# Tuning a minibinder against a bacterial DUF2203 family protein

The starting design is a 63-residue minibinder with two helices, set against a DUF2203 family protein from bacteria.

Target sequence: MPFSDFRVFTIEEANALVPKIARLTERTQRRLDALGAPVDGDKDGLDDAARRIIETWARSVLVHGGQPKGVFTVDFRAPDPNLLWCWAPGERAICHRHFTWESFRDRVSISQRDDFWPGRN

Starting binder: MKFSKIVVKIMFEVFLKLFLDFLKSFKSSDRRTERSERMFREYVHDMQEFRKQYLKYIKYSNQ

In silico complex, binder last:
């Protein structure tokens, strides 16, 4: 079963993967931008090219153990089986989480206590 | 953004394809465990949430 389990990540493990996930995601966004307008009005060909690029991104995230969710957002399963570490493009580290029954819009900051974040602003 | 609308549509289609591939594996007479049932429910929830986001995105973009 290819999806019988997702890898479980401590926050440190998820943060270690963020640079690779960010690079994969940035490359994907650049490839989509490079598609431009339909060639000779061929919208189906443009859609097929975009689909291949996005599918490659989604499968690459899965290979690394992440869970592709909304538009380029990625979740990582936490040790708590109900909890997901949440990442979105532009975020340099994991700083949000949500429960498995919630959505990206419901995600909350991992901590408001700066005791765990040396070098906070 | 025009490109964002296309990306959202295609992202939903890709996620649906991945879910259907999962269902094929699930239906291949593999044993059904509590863990696999939980993953199935999570996938269904994720697809429903994505569909809600997609519909909101279209609605606001048409206004």
């Amino acid at each position: 079963m290819p999806f019988s389990d997702f890898r479980v990540f401590t926050i440190e493990e998820a943060n270690a993967l963020v640079p690779k996930i960010a690079r994969l995601t940035e490359r994907t966004q650049r490839r989509l931008d490079a598609l431009g307008a339909p060639v000779d009005g061929d919208k189906d060909g443009l859609d097929d090219a975009a689909r291949r690029i996005i599918e490659t991104w989604a499968r690459s995230v899965l290979v690394h153990g992440g869970q592709p969710k909304g538009v380029f957002t990625v979740d990582f399963r936490a040790p708590d089986p109900n909890l997901l570490w949440c990442w979105a493009p532009g975020e340099r580290a994991i700083c949000h989480r949500h429960f498995t029954w919630e959505s990206f819009r419901d995600r909350v900051s991992i901590s408001q206590r700066d005791d765990f974040w040396p070098g906070r602003n | 953004m025009k490109f964002s609308k296309i990306v959202v549509k295609i992202m939903f289609e890709v996620f649906l394809k991945l879910f259907l591939d999962f269902l094929k594996s699930f239906k291949s007479s593999d044993r059904r465990t509590e863990r696999s049932e939980r993953m199935f429910r999570e996938y269904v929830h994720d697809m429903q949430e994505f569909r809600k986001q997609y519909l909101k995105y279209i609605k606001y973009s048409n206004q």

The binder's first helix lays Ile10, Met11, Val14 and Phe15 across a target surface formed by Ile54, Trp57 and the stretch from Pro68 to Phe72. Its second helix runs past the target's Lys69, Arg77 and Trp101. Every structure and effect on binding described here comes from computational prediction, not laboratory testing. Each design is compared with the baseline, the best design up to that point.

## 1. M1F/I6D/D21E/R35F

For this binder, M1F/I6D/D21E/R35F is predicted to help binding. Binder positions 1 and 35 previously contributed little contact; as phenylalanines they rest against the target's Phe72 and Phe6, respectively. The new Asp6 forms a salt bridge with target Lys43, despite lying near the like-charged Asp47, and Glu21 keeps the bridge to target Arg59. Both aromatic packing and charge pairing may contribute. All four changes enter the baseline.

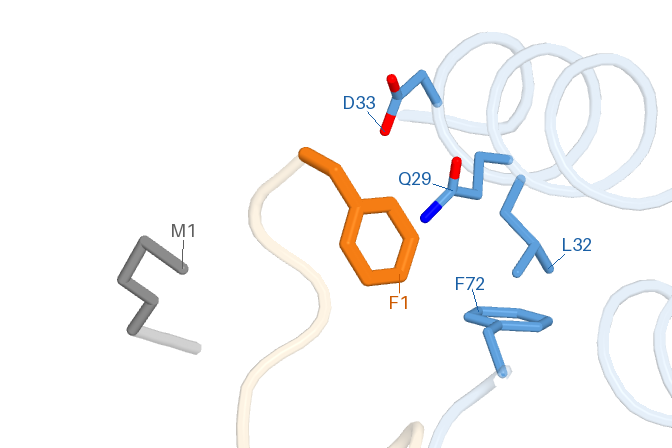
M1F near target Gln29, Leu32, Asp33 and Phe72, with the old binder laid onto the new pose, the old side chain gray, the new one orange and target residues blue. The close-ups each come from a single predicted structure, whose polar contacts are dashed; the text counts only contacts that most of the models share.

## 2. I10R/E13A/V14I/F22Y

The predicted annotation for I10R/E13A/V14I/F22Y is strongly affinity-reducing. No reliable pose emerges, so only the old contacts offer clues. Binder Ile10 and Val14 both lean on target Ile54, Glu13 pairs with target Arg51, and Phe22 meets target Phe3. Placing arginine beside Arg51 while deleting its acidic partner plausibly creates repulsion.

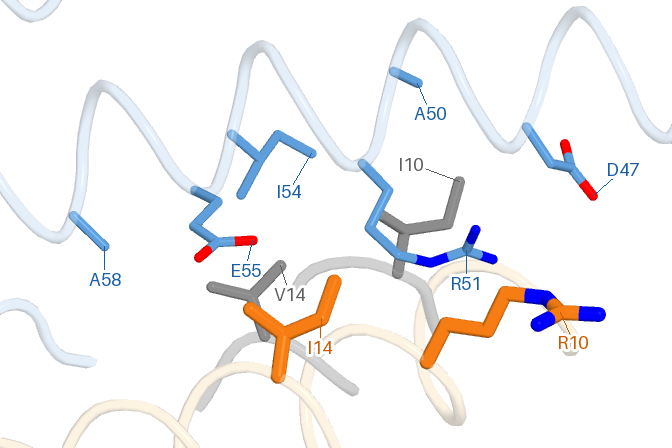
I10R and V14I laid onto the earlier pose, near target Asp47, Arg51, Ile54 and Glu55.

## 3. E13R/K17W/H45Q

With E13R/K17W/H45Q in place, the binder is expected to fall far below the baseline, and its placement is again uncertain. The changes reverse the charge facing target Arg51, remove the lysine paired with target Glu55, and replace the histidine that packs and hydrogen-bonds with target Trp101. The reversal is a likely culprit, but is not tested alone.

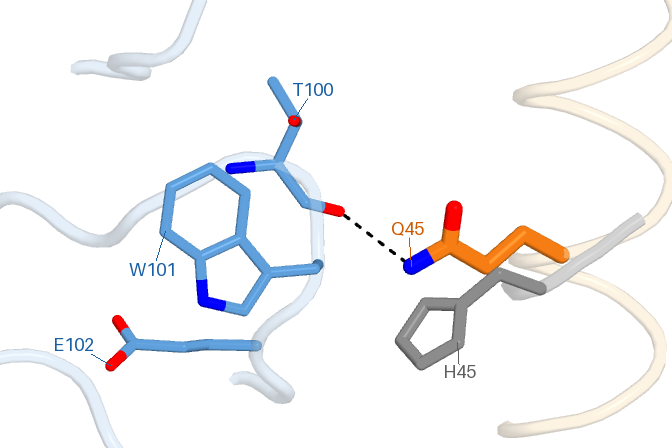
H45Q beside target Thr100, Trp101 and Glu102.

## 4. S25E

For this binder, S25E is predicted to be binding-neutral. The longer side chain settles against target Phe3, which serine only grazes. Meanwhile, the binder's Phe1 trades target Phe72 for Gly36, Leu46 and Ala50, and its Phe3 leaves target Leu32. Gains and losses may cancel, and the baseline stays.

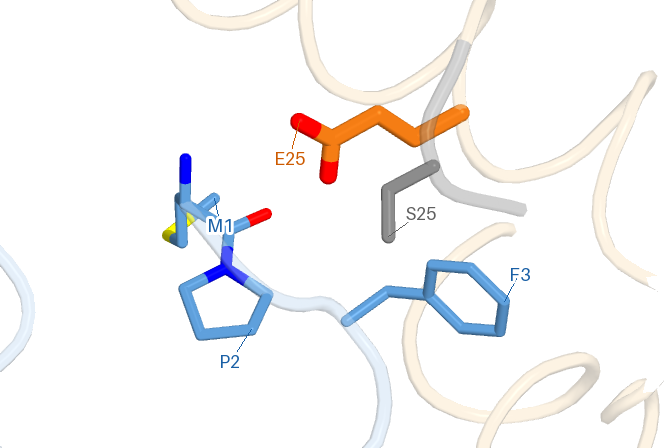
S25E beside target Met1, Pro2 and Phe3.

## 5. K17R/F35Y/R38E/F50A

K17R/F35Y/R38E/F50A is annotated as affinity-neutral in the prediction. Binder Arg17 preserves the salt bridge to target Glu55. Position 35 loses target Phe6, position 38 loses its hydrogen bonds to target Pro81 and Asn82, and Ala50 only skims target Gly70. The pose shifts, and new packing elsewhere may compensate, as may removing a positive charge near target Arg77. Nothing is carried forward.

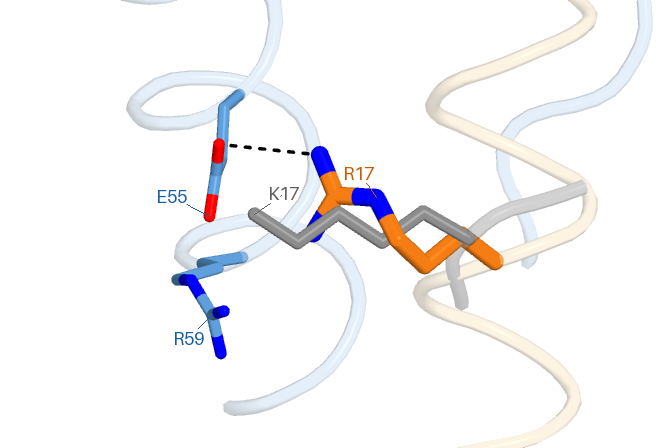
K17R beside target Glu55 and Arg59.

## 6. F15E/K17H/F22L

With F15E/K17H/F22L in place, the binder is predicted to outbind the baseline. Its Glu15 gives up the phenylalanine's contact with target Trp57, but stays against Pro68, Lys69 and Gly70 and hydrogen-bonds to the Gly70 backbone. A polar side chain may suit this loop because it can engage the backbone directly.

Binder His17 has no lasting contact, losing both the bridge to target Glu55 and the repulsion from Arg59. In the shifted pose, Leu22 meets target Phe6 in place of Phe3. The three changes are kept together, their separate contributions unknown.

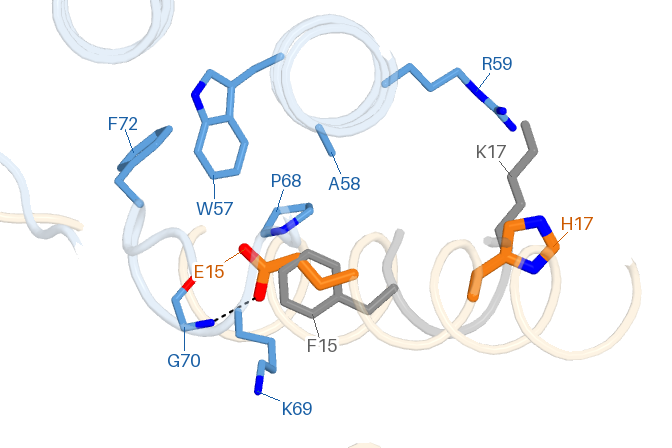
F15E and K17H near target Trp57, Arg59, Pro68, Lys69 and Gly70.

## 7. D6E/M11Q/S36K

For this binder, D6E/M11Q/S36K is predicted to hinder binding severely, leaving no dependable pose. Binder Met11 normally nestles among target Ile54, Trp57, Val71 and Phe72, where a polar amide is probably costly to bury. The other changes lengthen the acid paired with target Lys43 and replace a serine with no regular target contact.

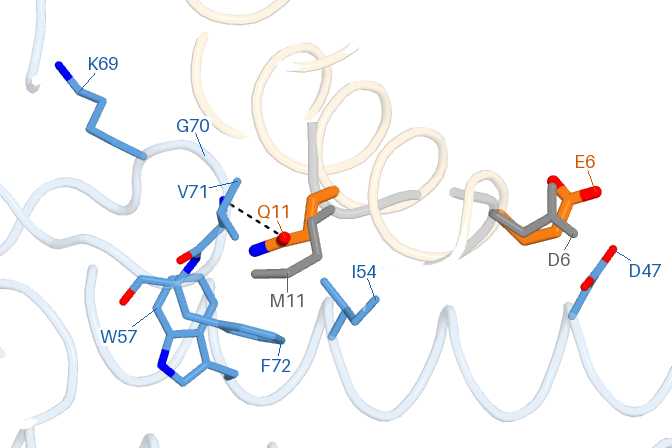
M11Q and D6E near target Asp47, Ile54, Trp57, Val71 and Phe72.

## 8. S4T/M11F/H45V

The computed annotation for S4T/M11F/H45V is affinity-reducing. Binder Phe11 has the same neighbors as methionine, Val45 reaches target Glu102 and Ser103, and Thr4 just brushes target Asp47. However, the pose moves, separating binder Phe3 from target Gln29 and binder Phe19 from target Gln67. The rigid ring at position 11 may be responsible.

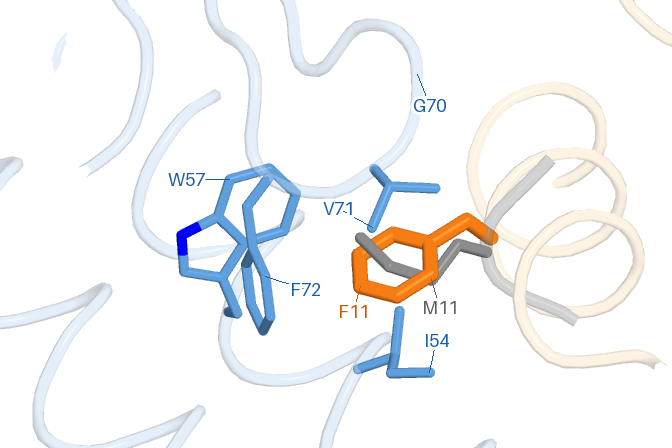
M11F among target Ile54, Trp57, Val71 and Phe72.

## 9. F3R

With F3R in place, the binder is expected to underperform the baseline. Its Phe3 sits against target Gln29, Leu32 and Phe72, whereas arginine finds no stable partner. This single change suggests that the largely hydrophobic patch prefers a nonpolar side chain, even one supplied by a terminal loop.

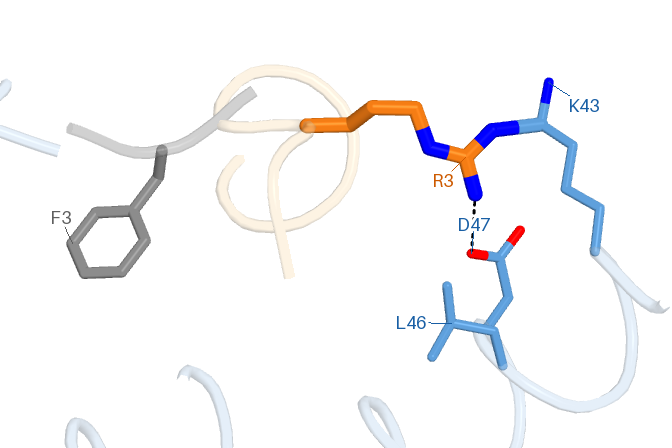
F3R near target Lys43, Leu46 and Asp47, with the old binder laid onto the new pose.

## 10. V14F/F19I/R31K/Y43L

For this binder, V14F/F19I/R31K/Y43L is predicted to hinder binding greatly. Without a trustworthy pose, the cause remains open. A ring at binder position 14 could crowd target Ile54 and Glu55. The design also removes binder rings that rest on target Gln67 and Lys69 (Phe19) and on target Phe6 and Arg77 (Tyr43). The replaced Arg31 has only fleeting contacts.

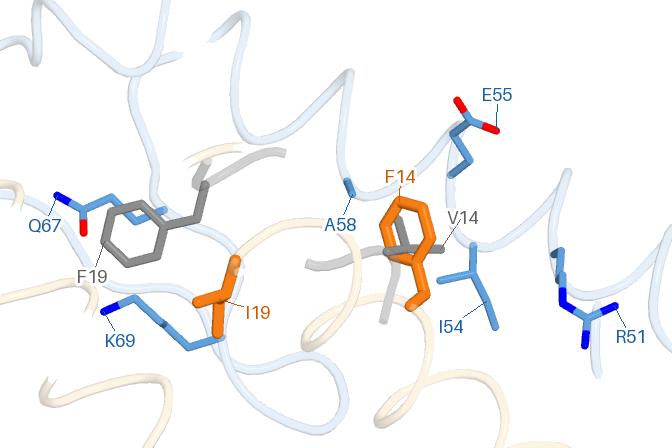
V14F and F19I near target Ile54, Glu55, Gln67 and Lys69.

## 11. S25E

On the present baseline, the predicted annotation for S25E is affinity-enhancing. Glu25 only grazes target Phe3, while binder Leu23 gains target Phe6 and binder Glu21 loses its bridge to target Arg59. These contacts do not clearly explain the gain. The same change was neutral in design 4, so its effect appears to depend on the surrounding sequence. It joins the baseline.

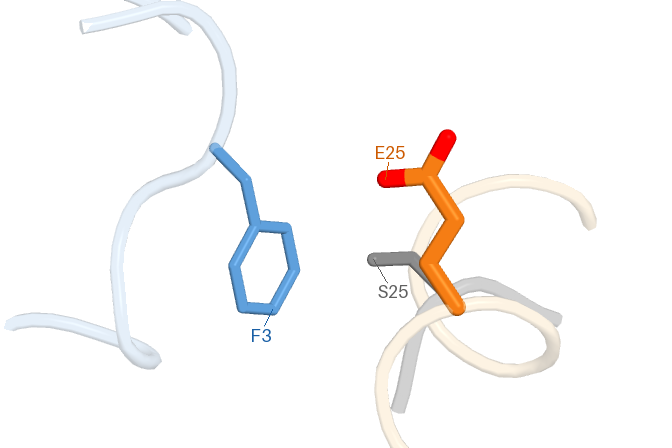
S25E beside target Phe3.

## 12. M11F

With M11F alone in place, the binder is predicted to trail the baseline. The ring keeps methionine's contacts and adds target Leu32, but the pose shifts. Binder Phe3, Phe12 and Phe19 come away from target Gln29, Gly70 and Gln67, respectively. This echoes design 8 and suggests that flexible methionine fills the site with less disturbance.

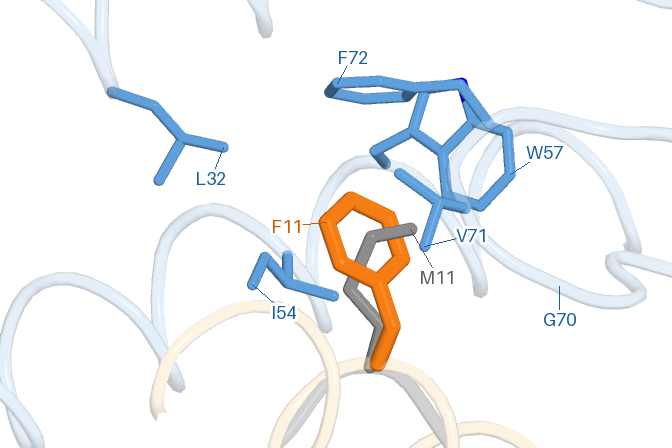
M11F among target Leu32, Ile54, Trp57, Val71 and Phe72.

## 13. D46T

For this binder, D46T is predicted to weaken binding sharply. Binder Asp46 forms salt bridges with target Lys69 and Arg77. Threonine still touches Lys69 but cannot pair with either charge, and the pose moves. The aspartate therefore seems to anchor the second helix, outweighing any repulsion from nearby target Asp75.

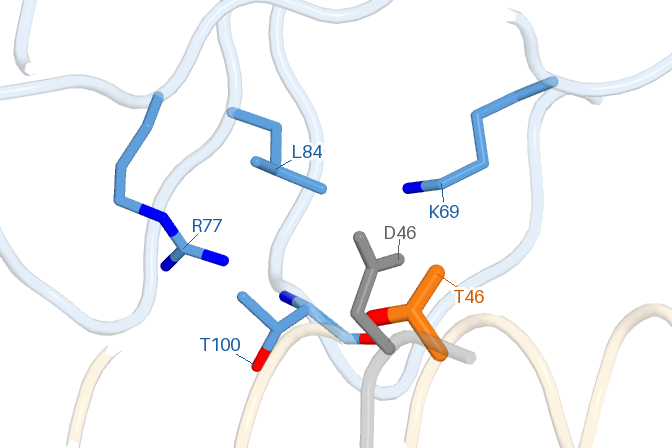
D46T beside target Lys69, Arg77, Leu84 and Thr100.

## 14. M11F/S29E/R38A

M11F/S29E/R38A is annotated as strongly affinity-reducing in the prediction. Binder Phe11 again occupies the hydrophobic site in a shifted pose, and Glu15 loses its packing against target Pro68 and Gly70. Position 29 remains out of contact, while Ala38 gains target Pro81. The drop exceeds that of M11F alone, for reasons these two positions' contacts leave unclear.

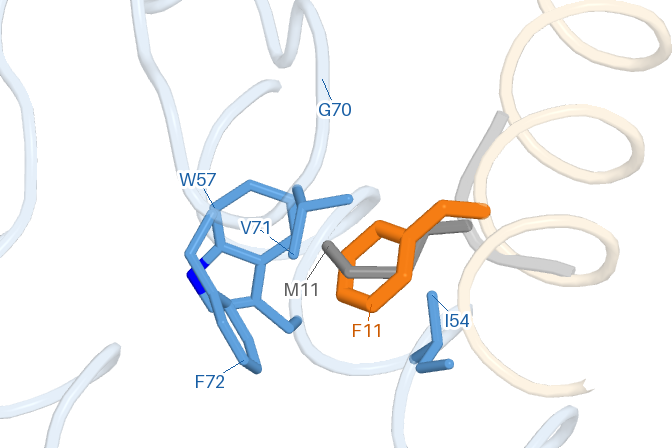
M11F near target Ile54, Trp57, Gly70, Val71 and Phe72.

## 15. I10Y/F19L/Y57D/S61K

With I10Y/F19L/Y57D/S61K in place, the binder is expected to lag far behind the baseline, with no settled pose. Tyrosine may be too bulky where binder Ile10 fits against target Asp47, Arg51 and Ile54, and F19L removes the ring lying on target Gln67. Binder positions 57 and 61 had little or no target contact.

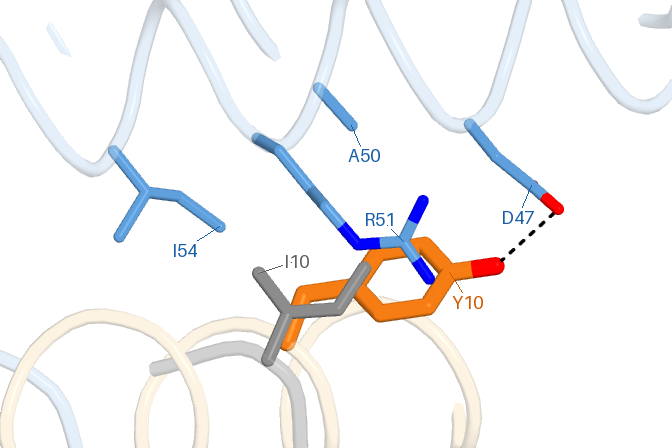
I10Y beside target Asp47, Ala50, Arg51 and Ile54.

## 16. E13Q/R31H/E49L/Y57F

For this binder, E13Q/R31H/E49L/Y57F is predicted to hinder binding substantially. Binder Gln13 reduces the salt bridge with target Arg51 to a hydrogen bond. Leu49 moves from target Trp101 to Phe104, Phe57 reaches target Trp117, and His31 has no steady partner. As the pose shifts, binder Leu22 and Leu23 leave target Phe6. Every design that removes Glu13 fares much worse, which points to its charge, though other changes always accompany the loss.

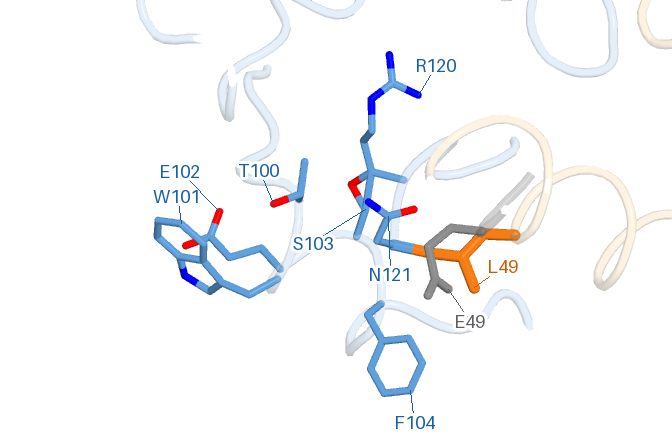
E49L beside target Trp101, Glu102, Ser103 and Phe104.

## The final design and the target's preferences

Design 11 is the best overall, carrying M1F/I6D/F15E/K17H/D21E/F22L/S25E/R35F. It is predicted to bind far better than the starting design, with a confidently modelled interface.

Final binder: FKFSKDVVKIMFEVELHLFLELLKEFKSSDRRTEFSERMFREYVHDMQEFRKQYLKYIKYSNQ

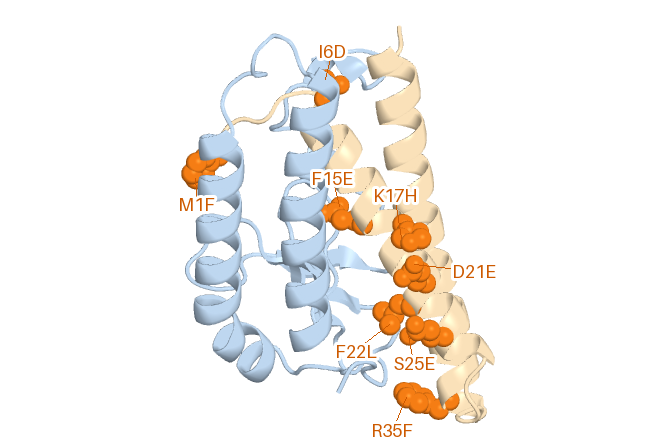
The final complex, with the target pale blue, the binder pale orange and side chains that differ from the start shown as orange spheres.

The predictions favor a closely fitting nonpolar center, with binder Met11 against target Ile54, Trp57, Val71 and Phe72, and binder Phe3 against target Leu32 and Phe72. They also favor an acid at binder position 46, facing target Lys69 and Arg77. Single changes support all three preferences.

Combined changes suggest keeping compact hydrophobic residues at binder positions 10 and 14, a ring at 19, and Glu13 opposite target Arg51. Binder Asp6 beside target Lys43 and Glu15 at the Gly70 backbone both belong to favored combinations, while Glu25 helps only in the later sequence.

The predictions argue against a rigid ring or polar group at binder position 11, arginine at 3, and loss of the negative charge at 46 or, less certainly, 13. Extra local contact is a poor trade when it pulls the rest of the binder out of place.